# A nanobody against a phage Rus resolvase

The surface this nanobody covers is a long helical stretch of its target, together with a neighbouring strand and loop. The target is a Rus Holliday junction resolvase from Caudoviricetes, the tailed phages, and the sequence used here may be just one domain of it.

Target sequence: MDCLCRVDEHDQLVYRLEFAQRPWTTNAERAGNRWERAELVKTWRSAFHVLAKSEKIPEMEWITVTVEPHQKGGRLQDVGACNPAVKAAVDGIVDAGVLPDDSSQYMKSLLFLPPQNDRNSLVLYIRGAKKERAR

Starting nanobody, a VHH of 121 residues: QVQLVESGGGLVQAGDSLRLSCAASGLTSSILLMGWFRQAPGREREFVASIIPNTSGSYGTDSVKGRFAISRDNAKNTMYLQMNSLKPEDTAVYYCAAKLSGESFPGFRYWGQGTQVTVSS

The two are predicted to dock like this:
């Protein structure tokens, strides 16, 4: 069982990563202290590192990321409000060796969808092209 | 109630190995993430390693990469930290932590009491 990826109509690989936790928001981050924020960042960075490795996402020439937040109950987050959690998640994907870094040379776009009110989760769709030469 | 209990700490010499265990009980939902942290006197608690149950991946921070290995026995709800090639700078209280699925807090909510690891030169 090598990978749960797809090739879209442009011959791009598509991977789906899900972490079953509601992502925190910019407002919630400002309300917490800096120690708690640092721990959350490391927690989510490590989680998405593990998810990327588990899915065997190869080194990519470049990627785009579509962000699909989910929450169960409460006032729906504004579109893009979960960016702090997504930044931690992307850092974990980079740590896993998917890209050399998240600069615009490699990380082409980040698209935030509106949250869905069904479950507590963060879903990332990773699209990109496999690097021809492994590094 | 959810409880995490560490064991396996002790006093060892530099270069020795040690295996820590973290047993989880009283779970109200599935474990989403488990991890090890450590805190040396006068220092901030630092993240060491983590694992997501039922996945093939794991994470270890740079300072322990290649020396420490995290694993899990899903049947026993027990997480292990195998610590090899121990150095005096690994001396700390080691804490296990867990995040259960379905909770609103985005970080680790449950923490063990800690187990002391002391590495003499």
């Amino acid at each position: 069982m090598d990978c749960l990826c797809r090739v879209d109509e442009h011959d791009q690989l598509v991977y789906r990563l899900e972490f079953a936790q509601r992502p925190w928001t910019t407002n919630a981050e400002r309300a917490g202290n800096r120690w708690e924020r640092a721990e959350l960042v490391k927690t989510w960075r490590s989680a998405f590192h593990v998810l990327a490795k588990s899915e065997k996402i190869p080194e990519m020439e470049w990627i785009t990321v579509t962000v699909e937040p989910h929450q169960k109950g409460g006032r729906l987050q504004d579109v893009g409000a979960c960016n702090p959690a997504v930044k931690a998640a992307v850092d974990g994907i980079v740590d896993a060796g998917v890209l050399p870094d998240d600069s615009s040379q490699y990380m082409k776009s980040l698209l935030f969808l509106p949250p869905q009110n069904d479950r507590n989760s963060l879903v990332l769709y990773i699209r990109g092209a496999k690097k021809e030469r492994a590094r | 109630q959810v409880q995490l209990v560490e064991s396996g700490g002790g006093l060892v010499q530099a270069g020795d190995s040690l295996r820590l265990s973290c047993a989880a009980s009283g779970l109200t939902s599935s474990i989403l993430l488990m991890g090890w942290f450590r805190q040396a006197p006068g220092r901030e608690r630092e993240f060491v390693a983590s694992i997501i149950p039922n996945t093939s991946g794991s994470y270890g921070t740079d300072s322990v990469k290649g020396r420490f290995a995290i694993s899990r026995d899903n049947a026993k709800n027990t997480m292990y930290l195998q610590m090899n090639s121990l150095k005096p700078e690994d001396t700390a209280v080691y804490y296990c932590a867990a995040k259960l699925s379905g909770e609103s807090f985005p970080g680790f909510r449950y923490w063990g009491q800690g187990t002391q690891v002391t590495v003499s030169s």

Numbering runs sequentially along each chain and follows no antibody scheme. Nothing here is measured: the structures are computed, and so are the outcomes, which are judged where the two proteins meet.

At the start, the nanobody's CDR1 sits by target F19 and A20, and CDR2 follows the target helix from S46 to S54. CDR3 reaches between target Q21 and W44, while framework residues lie near target W35, E39 and K42. Every mutation is in the nanobody, and each trial is built on and compared with the current lead, initially the starting design.

## CDR2 and CDR3 along the helix and loop

What happens when G57Y in CDR2 is combined with G102D in CDR3? The pair is predicted to be very harmful. G57 only grazes target V50, K53 and S54, and G102 sits lightly against target A20 and N120. With both replaced, the nanobody has no reliable modelled position. Glycine fits tight spaces and allows unusual backbone angles, so either loop may depend on it, but the trial cannot say which.

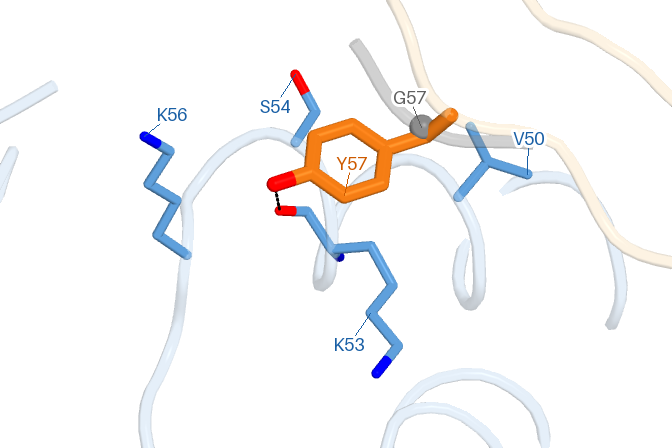
G57Y near target V50, K53, S54 and K56, with the old side chain in gray, the new one in orange and target residues in blue. In every panel, a dashed line is a polar contact in that particular model; some don't hold up in repeat predictions, and the text doesn't count them.

How does E103D in CDR3 fare? It is predicted to be harmful. Both the glutamate and the aspartate hydrogen bond to target Q21 through the backbone, and the charge is unchanged. The loss appears further along the loop, where the nanobody's P106 stops packing against target Q21 and W44. The shorter side chain may subtly change how CDR3 sits.

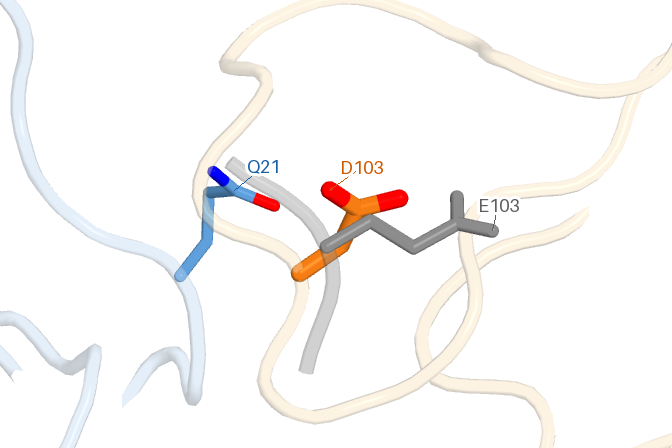
E103D beside target Q21.

What does F108Q do, later in the same loop? The prediction is that it is very harmful. F108 rests on target T43, whose methyl group offers a small nonpolar surface, and the glutamine variant cannot be placed with confidence. A flexible polar side chain probably makes a poor substitute for the phenyl ring at this spot.

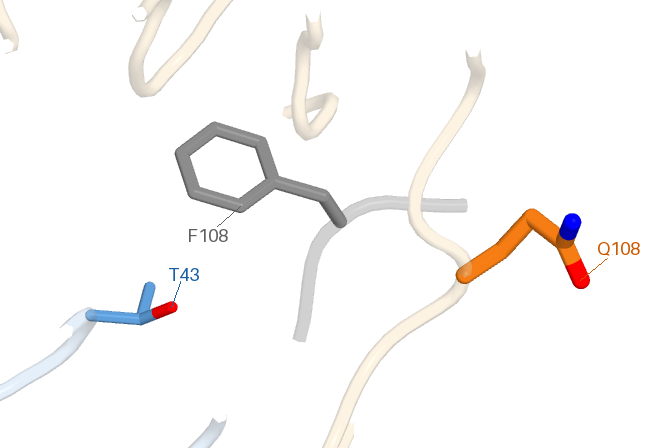
F108Q near target T43, with the variant laid onto the earlier design's pose.

And S50N, in CDR2? This mutation is predicted to be strongly harmful. Serine and asparagine both hydrogen bond to target S46, and the nanobody's G102 even gains backbone hydrogen bonds to target A20 and N120. However, its L33 comes off target F19 and its P106 comes off target Q21. The larger amide may need more room than the helix allows, displacing the other loops.

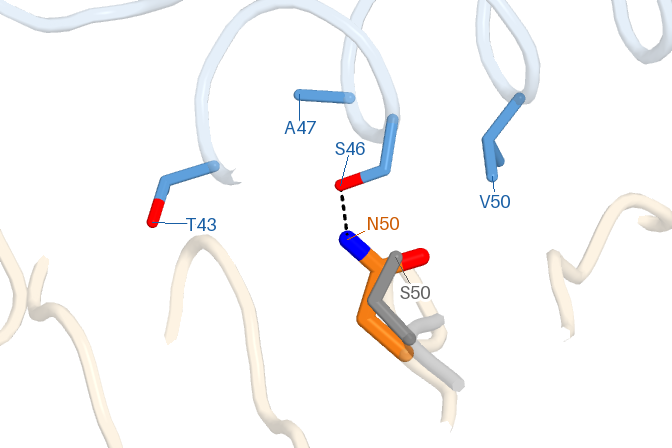
S50N among target T43, S46, A47 and V50.

## Around target Q21 and the end of the helix

What comes of pairing S58T in CDR2 with S104D in CDR3? Together they are predicted to be very helpful, and this variant becomes the current lead. The mutated residues change their own contacts little. T58 brushes target H49 and V50 as the serine does, now also reaching K53, and D104 keeps the backbone hydrogen bond to target Q21.

The gains are elsewhere in CDR2: I52 packs against target F19, while T55 and the backbone of G57 hydrogen bond to target S54. A branched threonine could steady that loop, and an aspartate could suit the positive charge of nearby target R22. Neither mutation is tested alone, so the credit belongs to the pair.

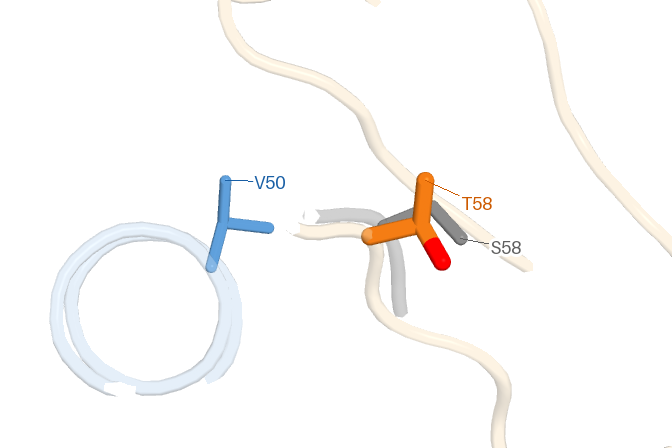
S58T next to target V50.

With T58 and D104 carried forward, what do L32G in CDR1 and F105H in CDR3 do? They are predicted to be harmless, with no clear gain, so the current lead stays. L32 packs against target F19 and A20, whereas the glycine just skims F19 and Q21. F105 lies on target W35, whereas the histidine only brushes Q21.

The nanobody also loses hydrogen bonds from T55 and G57 to target S54 and from D104 to target Q21. In exchange, the backbones of L100 and G102 bond to target Q21, A20 and N120. These gains may offset the losses, which suggests that neither large hydrophobic side chain is indispensable.

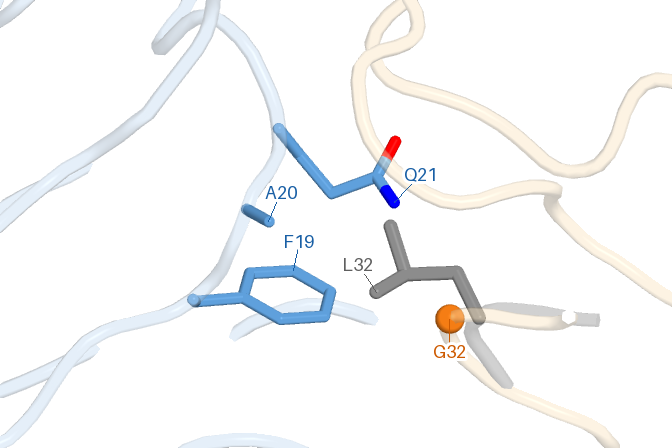
L32G beside target F19, A20 and Q21.

How about K99N in CDR3? On its own, it is predicted to be very harmful. The lysine both packs against target Q21 and hydrogen bonds to it, while the asparagine keeps only the packing, probably because it lacks the reach. CDR2 suffers too, as I52 leaves target F19 and both T55 and S56 lose hydrogen bonds to target S54. New contacts from the nanobody's L32 and G102 do not compensate.

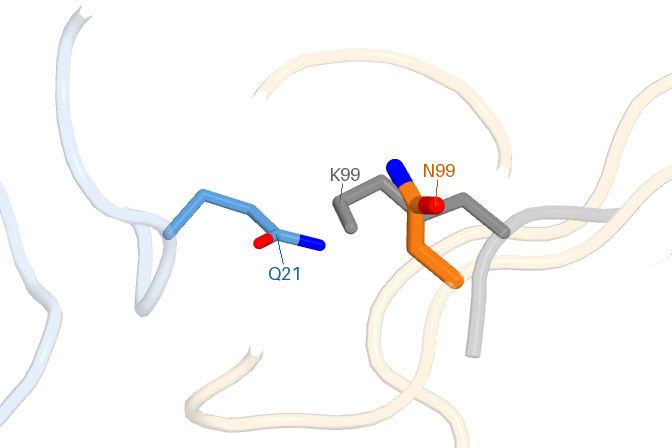
K99N next to target Q21.

What if K99N comes together with P106V? This combination is also predicted to be severely harmful. In the current lead, P106 nestles among target Q21, W24, W35, L40 and W44, with a backbone hydrogen bond to W44, and K99 holds target Q21. The double mutant yields no trustworthy complex. Proline stiffens a loop and packs well against tryptophan rings, but K99N is already damaging alone, so the valine's share is unknown.

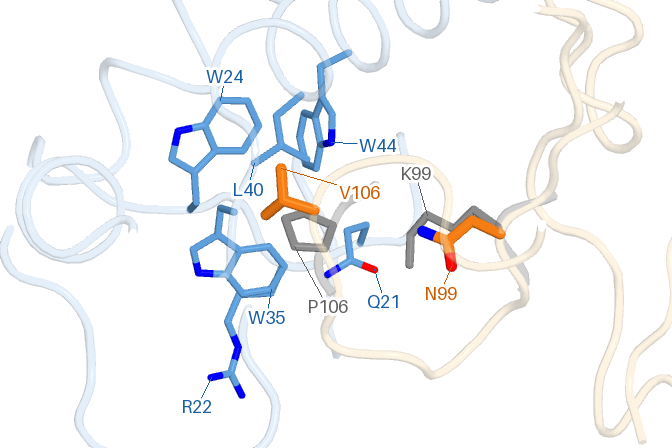
P106V and K99N with target Q21, R22, W24, W35, L40 and W44, the variant laid onto the earlier design's pose.

## The middle of the helix

How does S50N behave now that T58 and D104 are present? Once more it is predicted to be very harmful. The hydrogen bond to target S46 survives, but the nanobody's F47 leaves target K42, I52 leaves target F19, and T55 trades its hydrogen bond to target S54 for simple packing. Added contacts from E44 to target W35 and from G102 to target A20 do not rescue it. The same mutation disturbing its surroundings in both backgrounds suggests a problem of size.

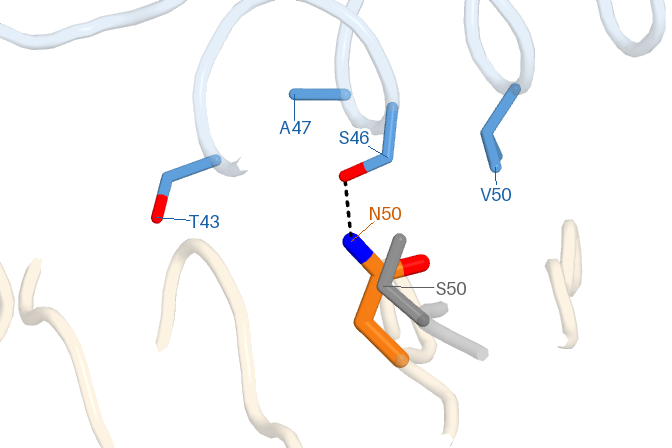
S50N with target T43, S46, A47 and V50.

What is the effect of G107L in CDR3? A very harmful one, according to the prediction. G107 makes only slight contact with target L40, and the leucine variant has no dependable pose. Setting one leucine against another might look attractive, but a light contact need not mean there is space to fill. The side chain may crowd the helix or distort the loop just after the nanobody's P106.

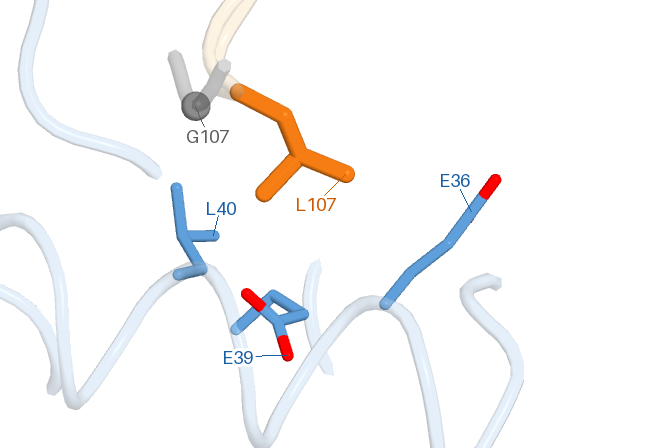
G107L near target E36, E39 and L40.

Where do S56G in CDR2 and F108Y in CDR3 take the design? The two together are predicted to be highly harmful. S56 supplies a backbone hydrogen bond to target S54, and F108 packs against target T43. After the changes, the binding arrangement is too uncertain to read. Glycine may loosen CDR2, or the tyrosine hydroxyl may fit poorly against the helix. The latter would agree with the F108Q result, but this trial does not isolate it.

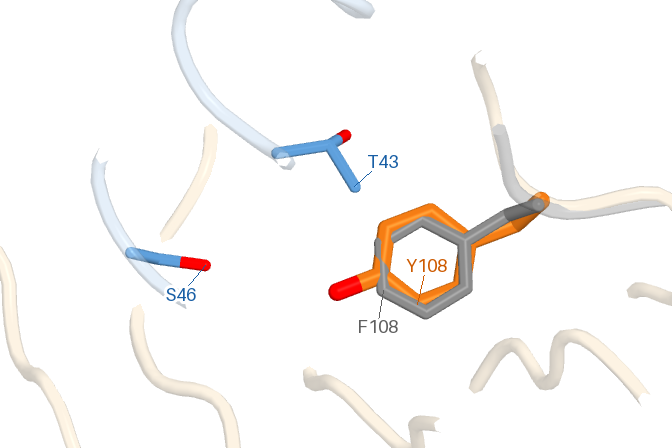
F108Y near target T43 and S46, with the variant laid onto the earlier design's pose.

And if S50N is paired with E103S? The predicted result is very harmful. In the current lead, S50 hydrogen bonds to target S46 and E103 has only a glancing contact with target Q21. The variant settles into no convincing position. Since S50N does so poorly alone, this says little about serine at position 103.

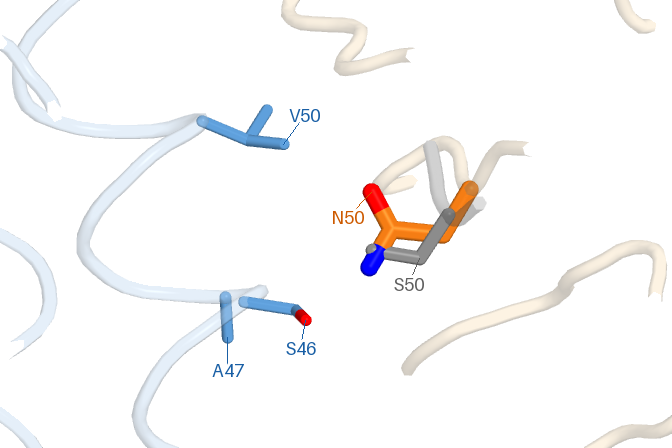
S50N beside target S46, A47 and V50.

## CDR1 and target F19

What does L32N do in CDR1? It is predicted to be helpful, and the variant takes over as the current lead. The leucine offers only packing, against target F19 and A20. The asparagine still packs against F19 and adds hydrogen bonds to the backbone of target A20 and to target Q21.

The nanobody's L100 and G102 also gain backbone bonds to target Q21 and A20, respectively. CDR2 gives up some ground, as I52 leaves target F19 and T55 and G57 lose their hydrogen bonds to target S54, though T55 still packs there. With the earlier glycine also tolerated alongside F105H, position 32 seems to need little bulk and to benefit from an amide that pairs with the target's polar groups.

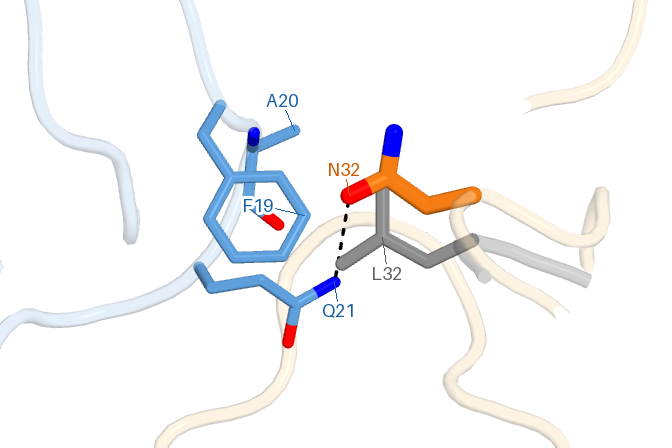
L32N beside target F19, A20 and Q21.

With N32 in place, what about L33N next door? This one is predicted to be very harmful. L33 packs against target F19, and with asparagine there the complex can no longer be modelled confidently. Position 33 appears to need nonpolar contact with the ring, and an amide there may be buried without a hydrogen bond partner.

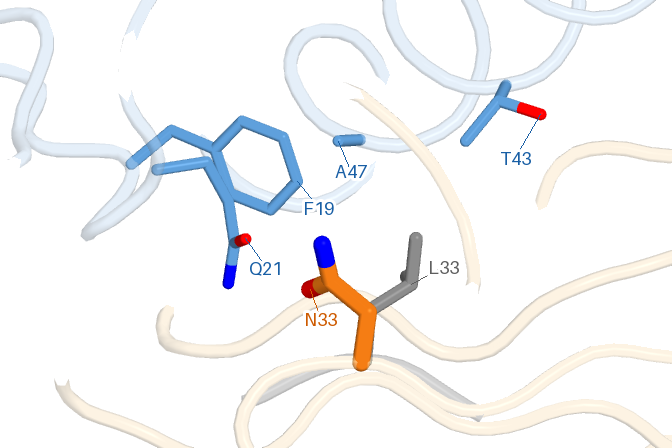
L33N among target F19, Q21, T43 and A47, with the variant laid onto the earlier design's pose.

How do L33F and G57S fare together? They are predicted to be seriously harmful. The mutations replace the leucine on target F19 and the glycine that grazes target V50, K53 and S54, and no credible pose emerges. Phenylalanine is nonpolar but may be too large, or CDR2 may need its glycine. Both trials that alter G57 carry a second mutation, so the cause stays open.

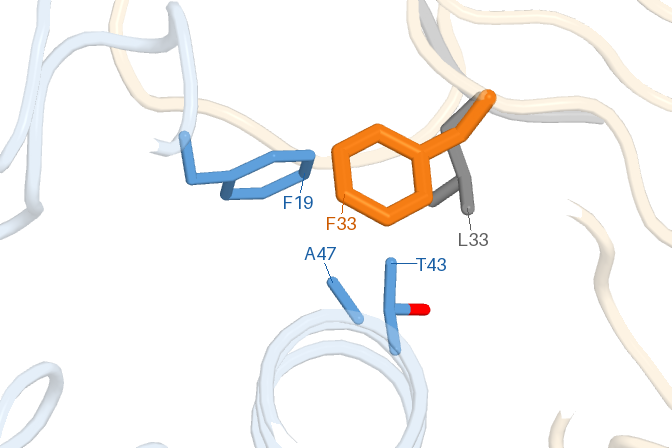
L33F near target F19, T43 and A47, with the variant laid onto the earlier design's pose.

## The whole interface

The best design overall carries L32N, S58T and S104D. Its predicted interface is confident and is computed to be far better than that of the starting nanobody.

Final sequence: QVQLVESGGGLVQAGDSLRLSCAASGLTSSINLMGWFRQAPGREREFVASIIPNTSGTYGTDSVKGRFAISRDNAKNTMYLQMNSLKPEDTAVYYCAAKLSGEDFPGFRYWGQGTQVTVSS

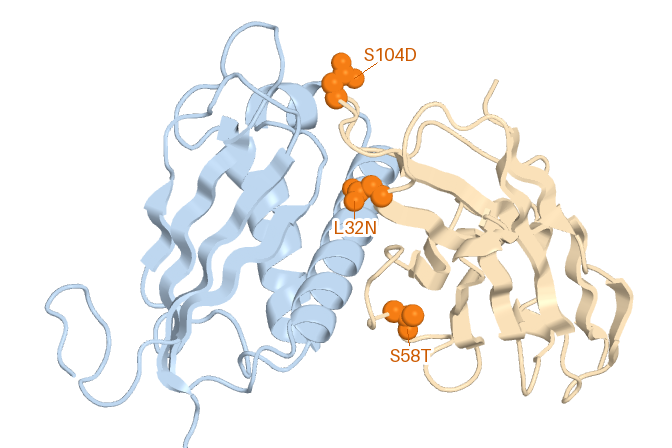
The final complex, with the target in pale blue, the nanobody in pale orange and the side chains that differ from the start as orange spheres.

At the target's loop from A20 to R22, the predictions favor hydrogen bonding partners: an amide at nanobody position 32, a long lysine at 99, and a CDR3 backbone that lies close to the loop. Beside these they favor glutamate over aspartate at 103. They also favor D104, which packs against target R22 in the final model, in combination with T58.

On the nonpolar patches, they favor keeping the nanobody's L33 on target F19 and its F108 on target T43. P106, set among target W24, L40 and W44, looks worth keeping too, though it is never changed alone. Along the helix, they favor a small serine at nanobody position 50 facing target S46, and glycine at 107 beside target L40. The nanobody's F37, R45, F47, I52 and Y59 complete this face, with R45 forming a salt bridge to target E39, but none of them is tested.

The predictions argue against putting polar amides at nanobody positions 33 and 108, shortening the side chains at 99 and 103, and adding bulk at 50 and 107. Replacing the nanobody's S56, G57 or G102 also calls for caution, although the evidence there comes only from paired mutations.